# Reshaping a Nanobody Paratope, One Mutation at a Time

The target is a TPM domain-containing protein from Gammaproteobacteria, and the sequence used may be one domain of it. The binder is a nanobody, a single antibody domain that reaches its target mainly through three loops, CDR1, CDR2 and CDR3. Residues are numbered sequentially along each chain as shown.

Target sequence: GEQQPGALEAKSGAQLAVLLVPTTGDDSIEEYAVRTFEKWKLGQKKVDDGVLLLVAKNDRTLRIEVGYGLEEAITDVQAGRIISEQITPQFRQGYFYGGIQAGVDSLVQLIDAEKNPD

Starting nanobody sequence: QVQLQESGGGLVQAGGSLRLSCAASGSTLENYNVGWYRQAPGKLRELVAAIYVIAPDEYADSVKGRFTISRDNAKNTVYLQMNSLKAEDTAVYYCNARDAVRGNGENYWGQGTQVTVSS

Structures and binding outcomes alike are computed from modeled complexes, not measured in a laboratory.

The site on the target combines helix, strand and loop. One strand supplies R60, T61, L62 and R63. Helices supply I83, S84, T88, F91 and R92, among others, and G94 follows in a loop. The surface is therefore greasy in places, around L62, I83 and F91, and positively charged in others, at R60 and R92.

In the starting model, CDR2 covers much of this ground. Binder I54 lies against target R60, T61, L62 and F91, while binder D57 and E58 form salt bridges with target R92 and R60. From CDR1, the N33 side chain hydrogen-bonds to the backbone of target R60. In CDR3, A100 pairs backbone to backbone with target L62, and V101 rests on target I83.

Each round mutates the current lead, and a mutant replaces that lead only if it is predicted to bind better.

## Round 1: I54→L

Relative to the current lead, I54→L seems to leave predicted complex formation about the same, so the starting design stays in place. Position 54 is in CDR2, where isoleucine touches target R60, T61, L62 and F91. Leucine touches the same four residues. The likely reason for the tie is that the two side chains are equally greasy and nearly equal in size, so the swap changes little.

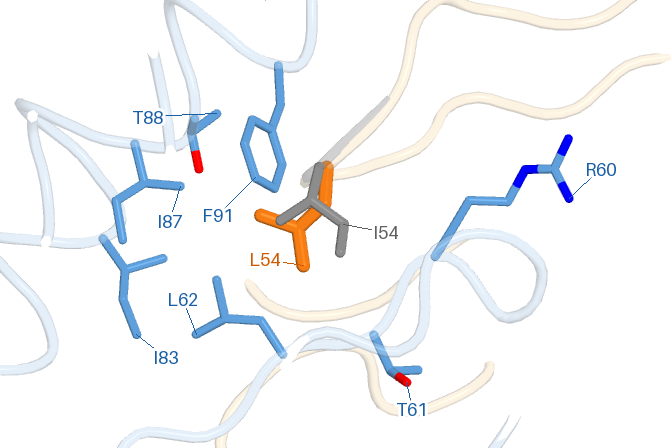
Close-up of I54→L near target R60, T61, L62 and F91, with the old side chain in gray, the new one in orange and the target's residues in blue. Throughout, dashed lines are the polar contacts of just the one model drawn; only those that persist from model to model count as bonds in the text.

## Round 2: I54→T

When I54→T is introduced, the complex is predicted to be tighter, and the mutant becomes the current lead. Threonine still touches target R60, T61, L62 and F91, and its side chain adds a hydrogen bond to the backbone of R60. Elsewhere, binder E30 gains a hydrogen bond and packing with target S84, while the backbone hydrogen bonds from binder Y52 to target R92 and from binder R102 to target R63 disappear. A plausible reading is that threonine suits this spot because it pairs a methyl group with a polar hydroxyl.

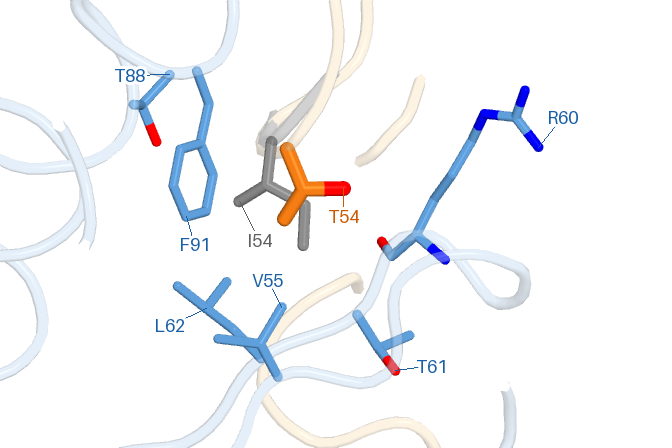
Close-up of I54→T near target R60, T61, L62 and F91.

## Round 3: P56→L

The mutation here is P56→L, and its predicted affinity is flagged as down, by a large margin. The lead is unchanged. In CDR2, P56 rests on target R92 and G94. With leucine the model settles on no reliable placement, so there are no new contacts to compare. Proline is rigid and leucine is flexible, so the loop may lose some of the shape that presents it to the target, though the model cannot confirm this.

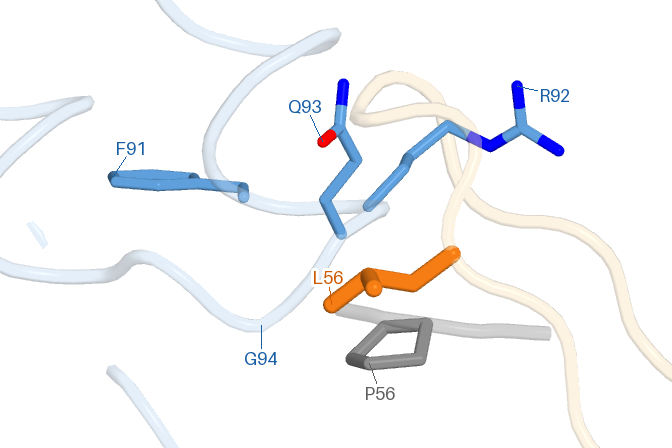
Close-up of P56→L near target R92 and G94, with the variant laid onto the earlier design's pose.

## Round 4: I51→W

What is modeled in this round is I51→W, and it appears to enhance predicted binding to the target strongly. It becomes the current lead. Position 51, in CDR2, sits against target R92 both before and after the change. The backbone hydrogen bond from binder Y52 to target R92 returns, while the T54 side chain gives up its bond to the backbone of target R60. Tryptophan's broad aromatic surface probably covers the arginine more fully than isoleucine can.

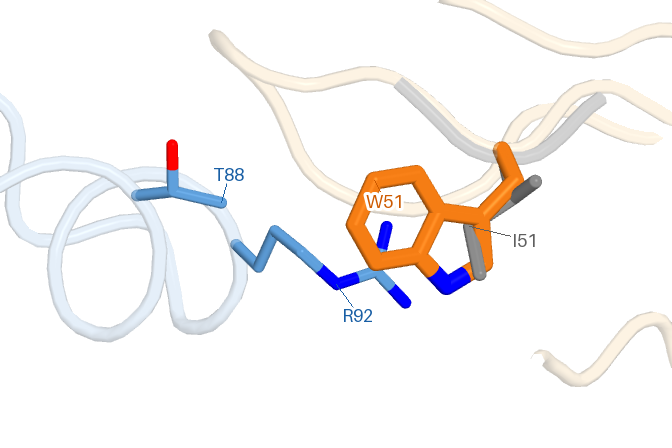
Close-up of I51→W near target T88 and R92.

## Round 5: T54→N

Relative to the current lead, T54→N seems to disfavor complex formation heavily, according to the prediction, and the lead stays. Threonine at this point lies against target R60, T61, L62 and F91. Asparagine leaves the model without a dependable pose, so its contacts cannot be read. It is polar like threonine but has no methyl group, which may be a poor match for a patch that includes L62 and F91.

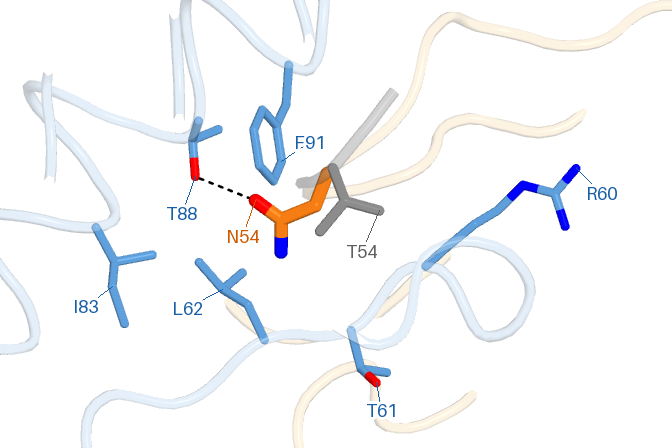
Close-up of T54→N near target R60, T61, L62 and F91.

## Round 6: G103→V

When G103→V is introduced, the complex is predicted to be weaker, and the lead is kept. Glycine 103, in CDR3, only grazes target S28, I29 and T61. Valine makes firmer contact with I29 and T61, so the local contacts do not explain the result. One possible cost is flexibility, since glycine lets a loop bend in ways that any residue with a larger side chain restricts.

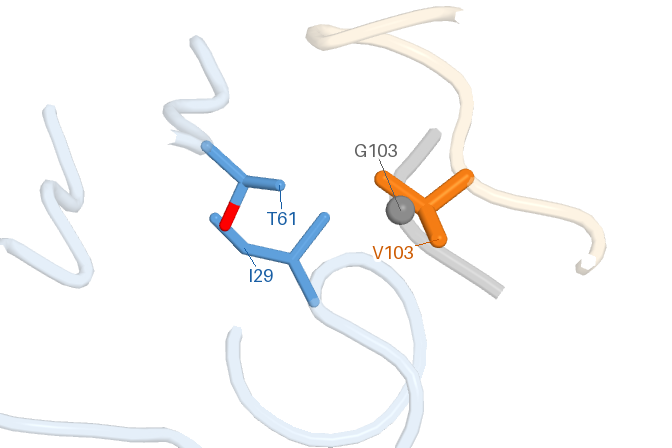
Close-up of G103→V near target I29 and T61.

## Round 7: D57→M

With D57→M, predicted affinity is again flagged as down, and far down, so the lead carries on. Aspartate 57, in CDR2, holds a salt bridge with target R92; methionine has no steady contact with the target. Some contacts appear elsewhere, including a salt bridge between binder E58 and target R60, but binder E30 loses its contacts with target S84 and the V53 backbone loses its hydrogen bond to T88. The simplest inference is that a neutral side chain cannot replace the charge that pairs with R92.

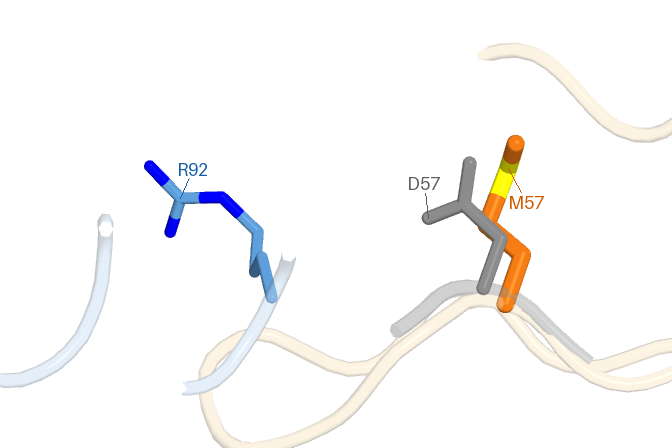
Close-up of D57→M near target R92.

## Round 8: T54→I

What is modeled now is T54→I, which restores the starting residue beside the newer W51, and it appears to impair predicted binding severely. The lead does not change. Isoleucine keeps threonine's contacts with target R60, T61, L62 and F91 and adds K57, but binder E30 loses its hydrogen bond to target S84. As in Round 2, threonine is favored over isoleucine here, perhaps because a purely greasy side chain has nothing to offer the polar part of this patch.

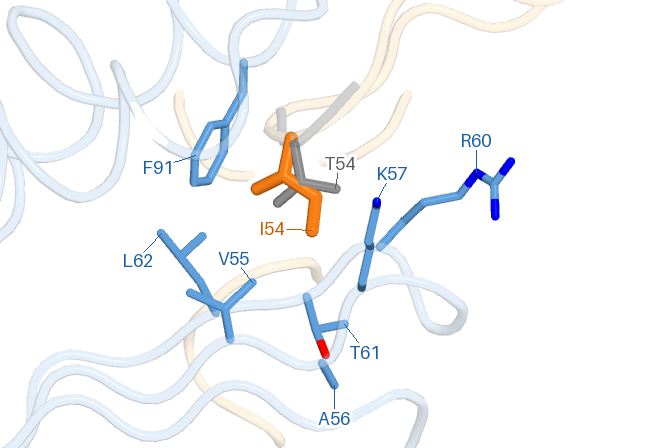
Close-up of T54→I near target K57, R60, T61, L62 and F91.

## Round 9: A100→L

Relative to the current lead, A100→L seems to disfavor predicted complex formation by a wide margin, and it is set aside. Alanine 100, in CDR3, pairs backbone to backbone with target L62. Leucine loses that pairing and lies on target T61 instead. Two hydrogen bonds appear elsewhere, from the T54 side chain to the backbone of target R60 and from the N104 backbone to target E30, yet the prediction still falls. The larger side chain probably keeps the loop from sitting close to the strand.

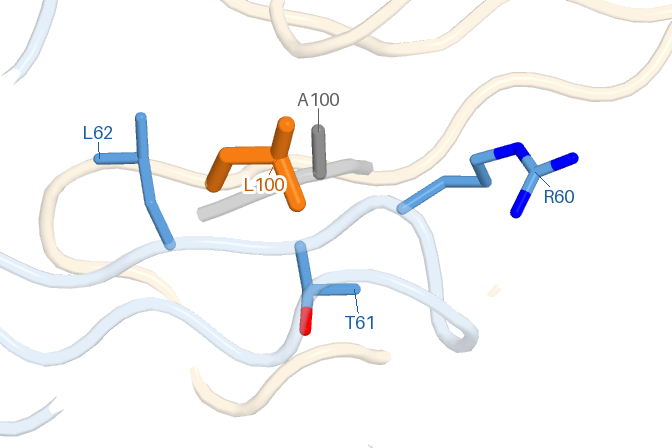
Close-up of A100→L near target R60, T61 and L62.

## Round 10: A55→W

When A55→W is introduced, the complex is predicted to be weaker, so the lead holds. Alanine 55, in CDR2, touches target R60. Tryptophan spreads over target V55, R60, T61, L62 and F91, but the whole pose shifts. Binder E30 loses target S84 and W51 loses target R92, while E58 gains a salt bridge with R60. The likely problem is size: the new ring finds partners of its own, but the binder moves to make room for it.

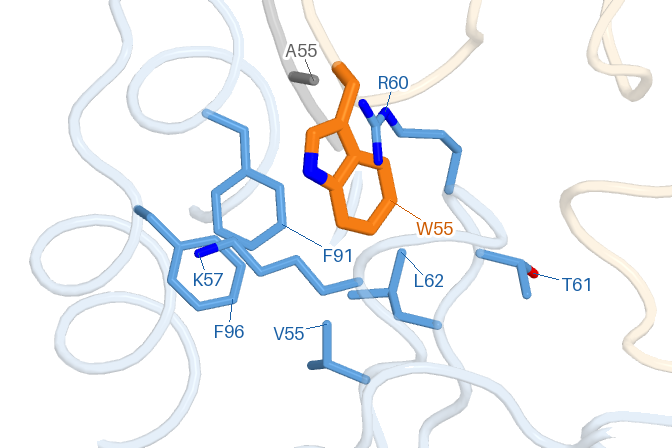
Close-up of A55→W near target V55, R60, T61, L62 and F91.

## Round 11: A100→K

For A100→K, the predicted affinity flag is down once more, by a large step, and the lead remains. Lysine gathers many contacts: hydrogen bonds to target T24 and to the backbones of G25 and D27, a backbone pairing with I29, and packing on D59 and T61. What it gives up is alanine's backbone pairing with target L62, which A100→L also lost. Both mutants have a much larger side chain than alanine, so bulk may again be what breaks that pairing.

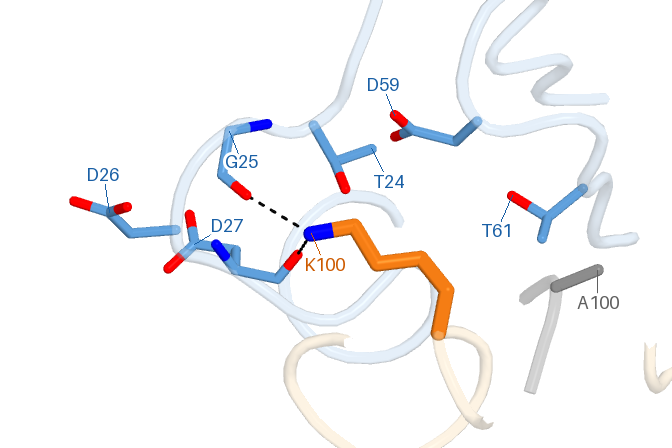
Close-up of A100→K near target T24, G25, D27, D59 and T61, with the old binder laid onto the new pose.

## Round 12: A55→S, R102→S and G105→T

What is modeled here is a trio, A55→S in CDR2 with R102→S and G105→T in CDR3, and together they appear to enhance predicted binding. The triple mutant becomes the current lead. None of the new side chains makes strong contact: S55 skims target R60, F91 and R92, S102 skims E30 and R63, and T105 skims S28. R102 had rested on target E30. The clearest gain is a salt bridge between binder E58 and target R60. The three changes arrive together, so the model cannot say which of them helps.

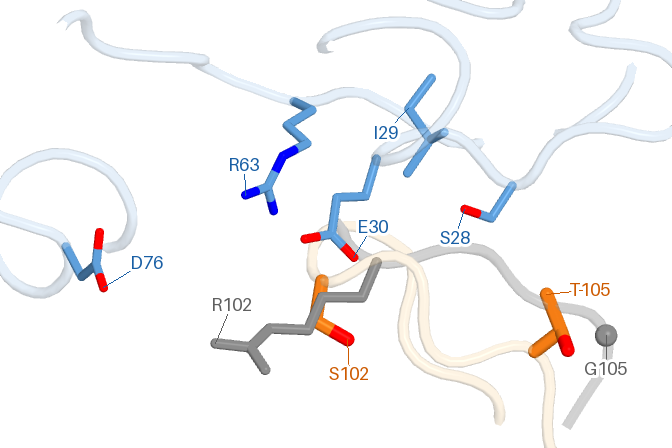
Close-up of R102→S and G105→T near target S28, E30 and R63.

## Round 13: N33→R, Y52→K and S55→N

Relative to the current lead, the combination of N33→R in CDR1 with Y52→K and S55→N in CDR2 seems to disfavor complex formation very strongly in the prediction. The lead survives. Before the change, the N33 side chain bonds to the backbone of target R60, Y52 packs on R60 and uses its backbone to reach R92, and S55 skims both arginines and F91. Afterward none of the three has a trustworthy pose. Two new positive charges facing target arginines could well repel, but the blame cannot be divided among the mutations.

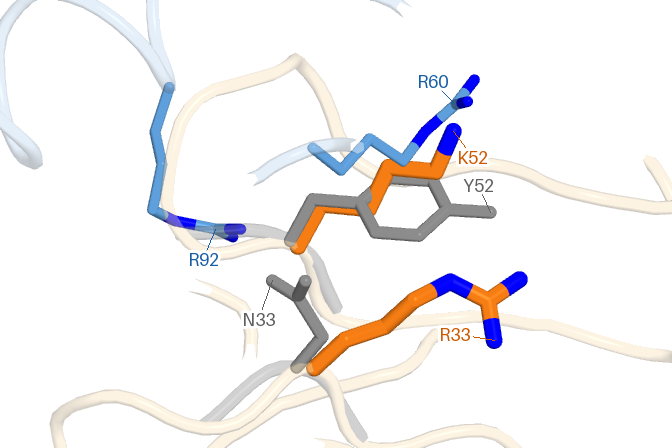
Close-up of Y52→K and N33→R near target R60 and R92, with the variant laid onto the earlier design's pose.

## Round 14: W51→D

When W51→D is introduced, the complex is predicted to be much weaker, and the lead is retained. Tryptophan packs on target R92, and aspartate forms a salt bridge with that same arginine. Even so, binder E30 loses target S84, N31 loses its side-chain bond to the backbone of G80, and binder R71 ends up near R92, which carries the same charge. It seems that at this position a charge pair does not make up for the lost aromatic surface.

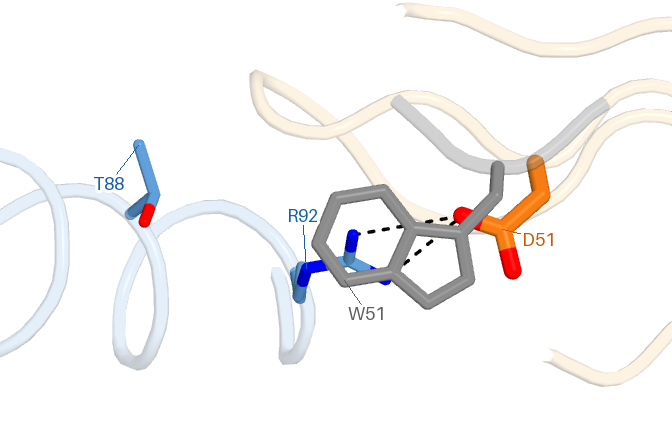
Close-up of W51→D near target T88 and R92.

## Round 15: S55→F

The flag for S55→F is also down in predicted affinity, and steeply, so the lead is untouched. Phenylalanine turns serine's light touch into packing on target V55, R60, T61 and F91, with a backbone hydrogen bond to R92. The price appears in CDR1, where E30 loses its contacts with target S84 and N31 its bond to the backbone of G80. As with A55→W, a large ring probably gains locally while disturbing the fit elsewhere.

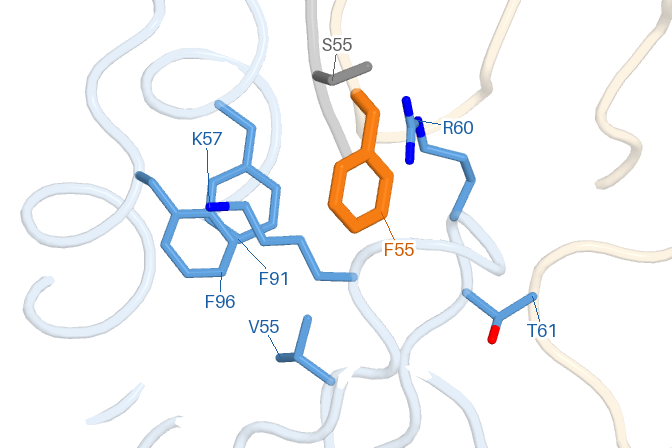
Close-up of S55→F near target V55, R60, T61 and F91.

## Round 16: G103→L

What is modeled in this round is G103→L, and it appears to impair predicted binding badly. The lead stands. Glycine grazes target S28, I29 and E30, whereas leucine packs on S28 and E30. Binder V101 also gains contact with target L62, but N31 no longer rests on I83. The added contacts do not account for so large a drop. Lost loop flexibility remains a possible cause, as it was for G103→V.

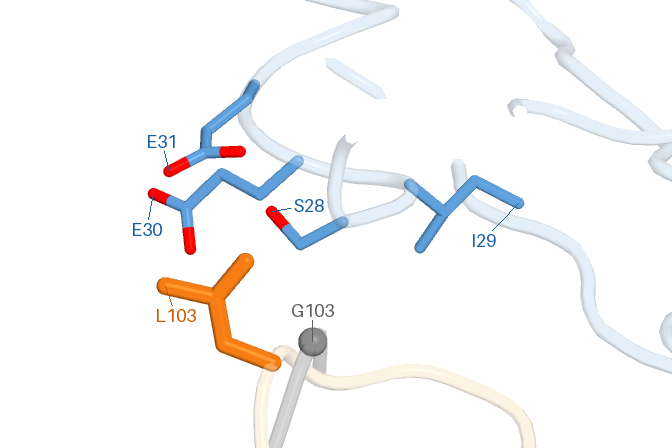
Close-up of G103→L near target S28, I29 and E30.

## Round 17: D57→E

Relative to the current lead, D57→E seems to disfavor complex formation, though the predicted drop is smaller than with D57→M. The lead is kept. Glutamate preserves the salt bridge with target R92. However, N31 loses both the backbone of G80 and its packing on I83, and V53 trades its backbone hydrogen bond to T88 for packing. Glutamate is longer than aspartate, and that extra length may push the neighboring contacts out of place.

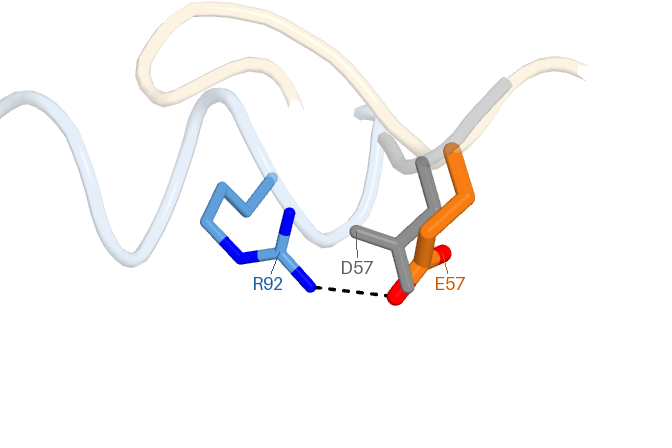
Close-up of D57→E near target R92.

## The final design

The best design overall is the triple mutant from Round 12. It carries I51→W, I54→T, A55→S, R102→S and G105→T, and is predicted to bind far better than the starting nanobody.

Final nanobody sequence: QVQLQESGGGLVQAGGSLRLSCAASGSTLENYNVGWYRQAPGKLRELVAAWYVTSPDEYADSVKGRFTISRDNAKNTVYLQMNSLKAEDTAVYYCNARDAVSGNTENYWGQGTQVTVSS

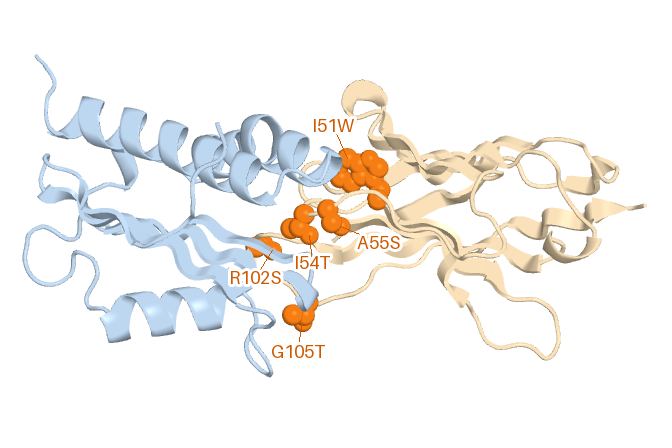
The whole final complex, with the target in pale blue, the binder in pale orange and the side chains that differ from the start as orange spheres.

## What this target wants from a binder

The predictions favor a CDR2 that carries most of the interface. Position 51 wants a broad aromatic side chain against target R92; tryptophan is preferred there to both isoleucine and aspartate. Position 57 wants a negative charge on a short side chain, since glutamate keeps the salt bridge but still scores below aspartate, and methionine falls further. Position 54 wants something compact that is both greasy and polar. Threonine fills that role better than isoleucine or asparagine, and leucine only matches isoleucine.

Position 55 favors a small residue, because both large rings tried there lower the prediction. Proline is the better choice at position 56, although leucine is the only alternative tested. In CDR3, position 100 should stay small so that its backbone can pair with target L62, and position 103 does best as glycine.

Other lessons are less certain. Serine at 55 and 102 and threonine at 105 are favored only as a set. Similarly, N33 and Y52 look worth keeping, and placing positive charge near target R60 and R92 looks risky, but that evidence comes from one combined mutant.

The broadest lesson is that new contacts are not enough. Several mutants gain packing, hydrogen bonds or even a salt bridge and still fall in the prediction, often while CDR1 loses its hold on target G80, I83 or S84. What the predictions favor is a side chain that fits its own spot and leaves the rest of the interface where it was.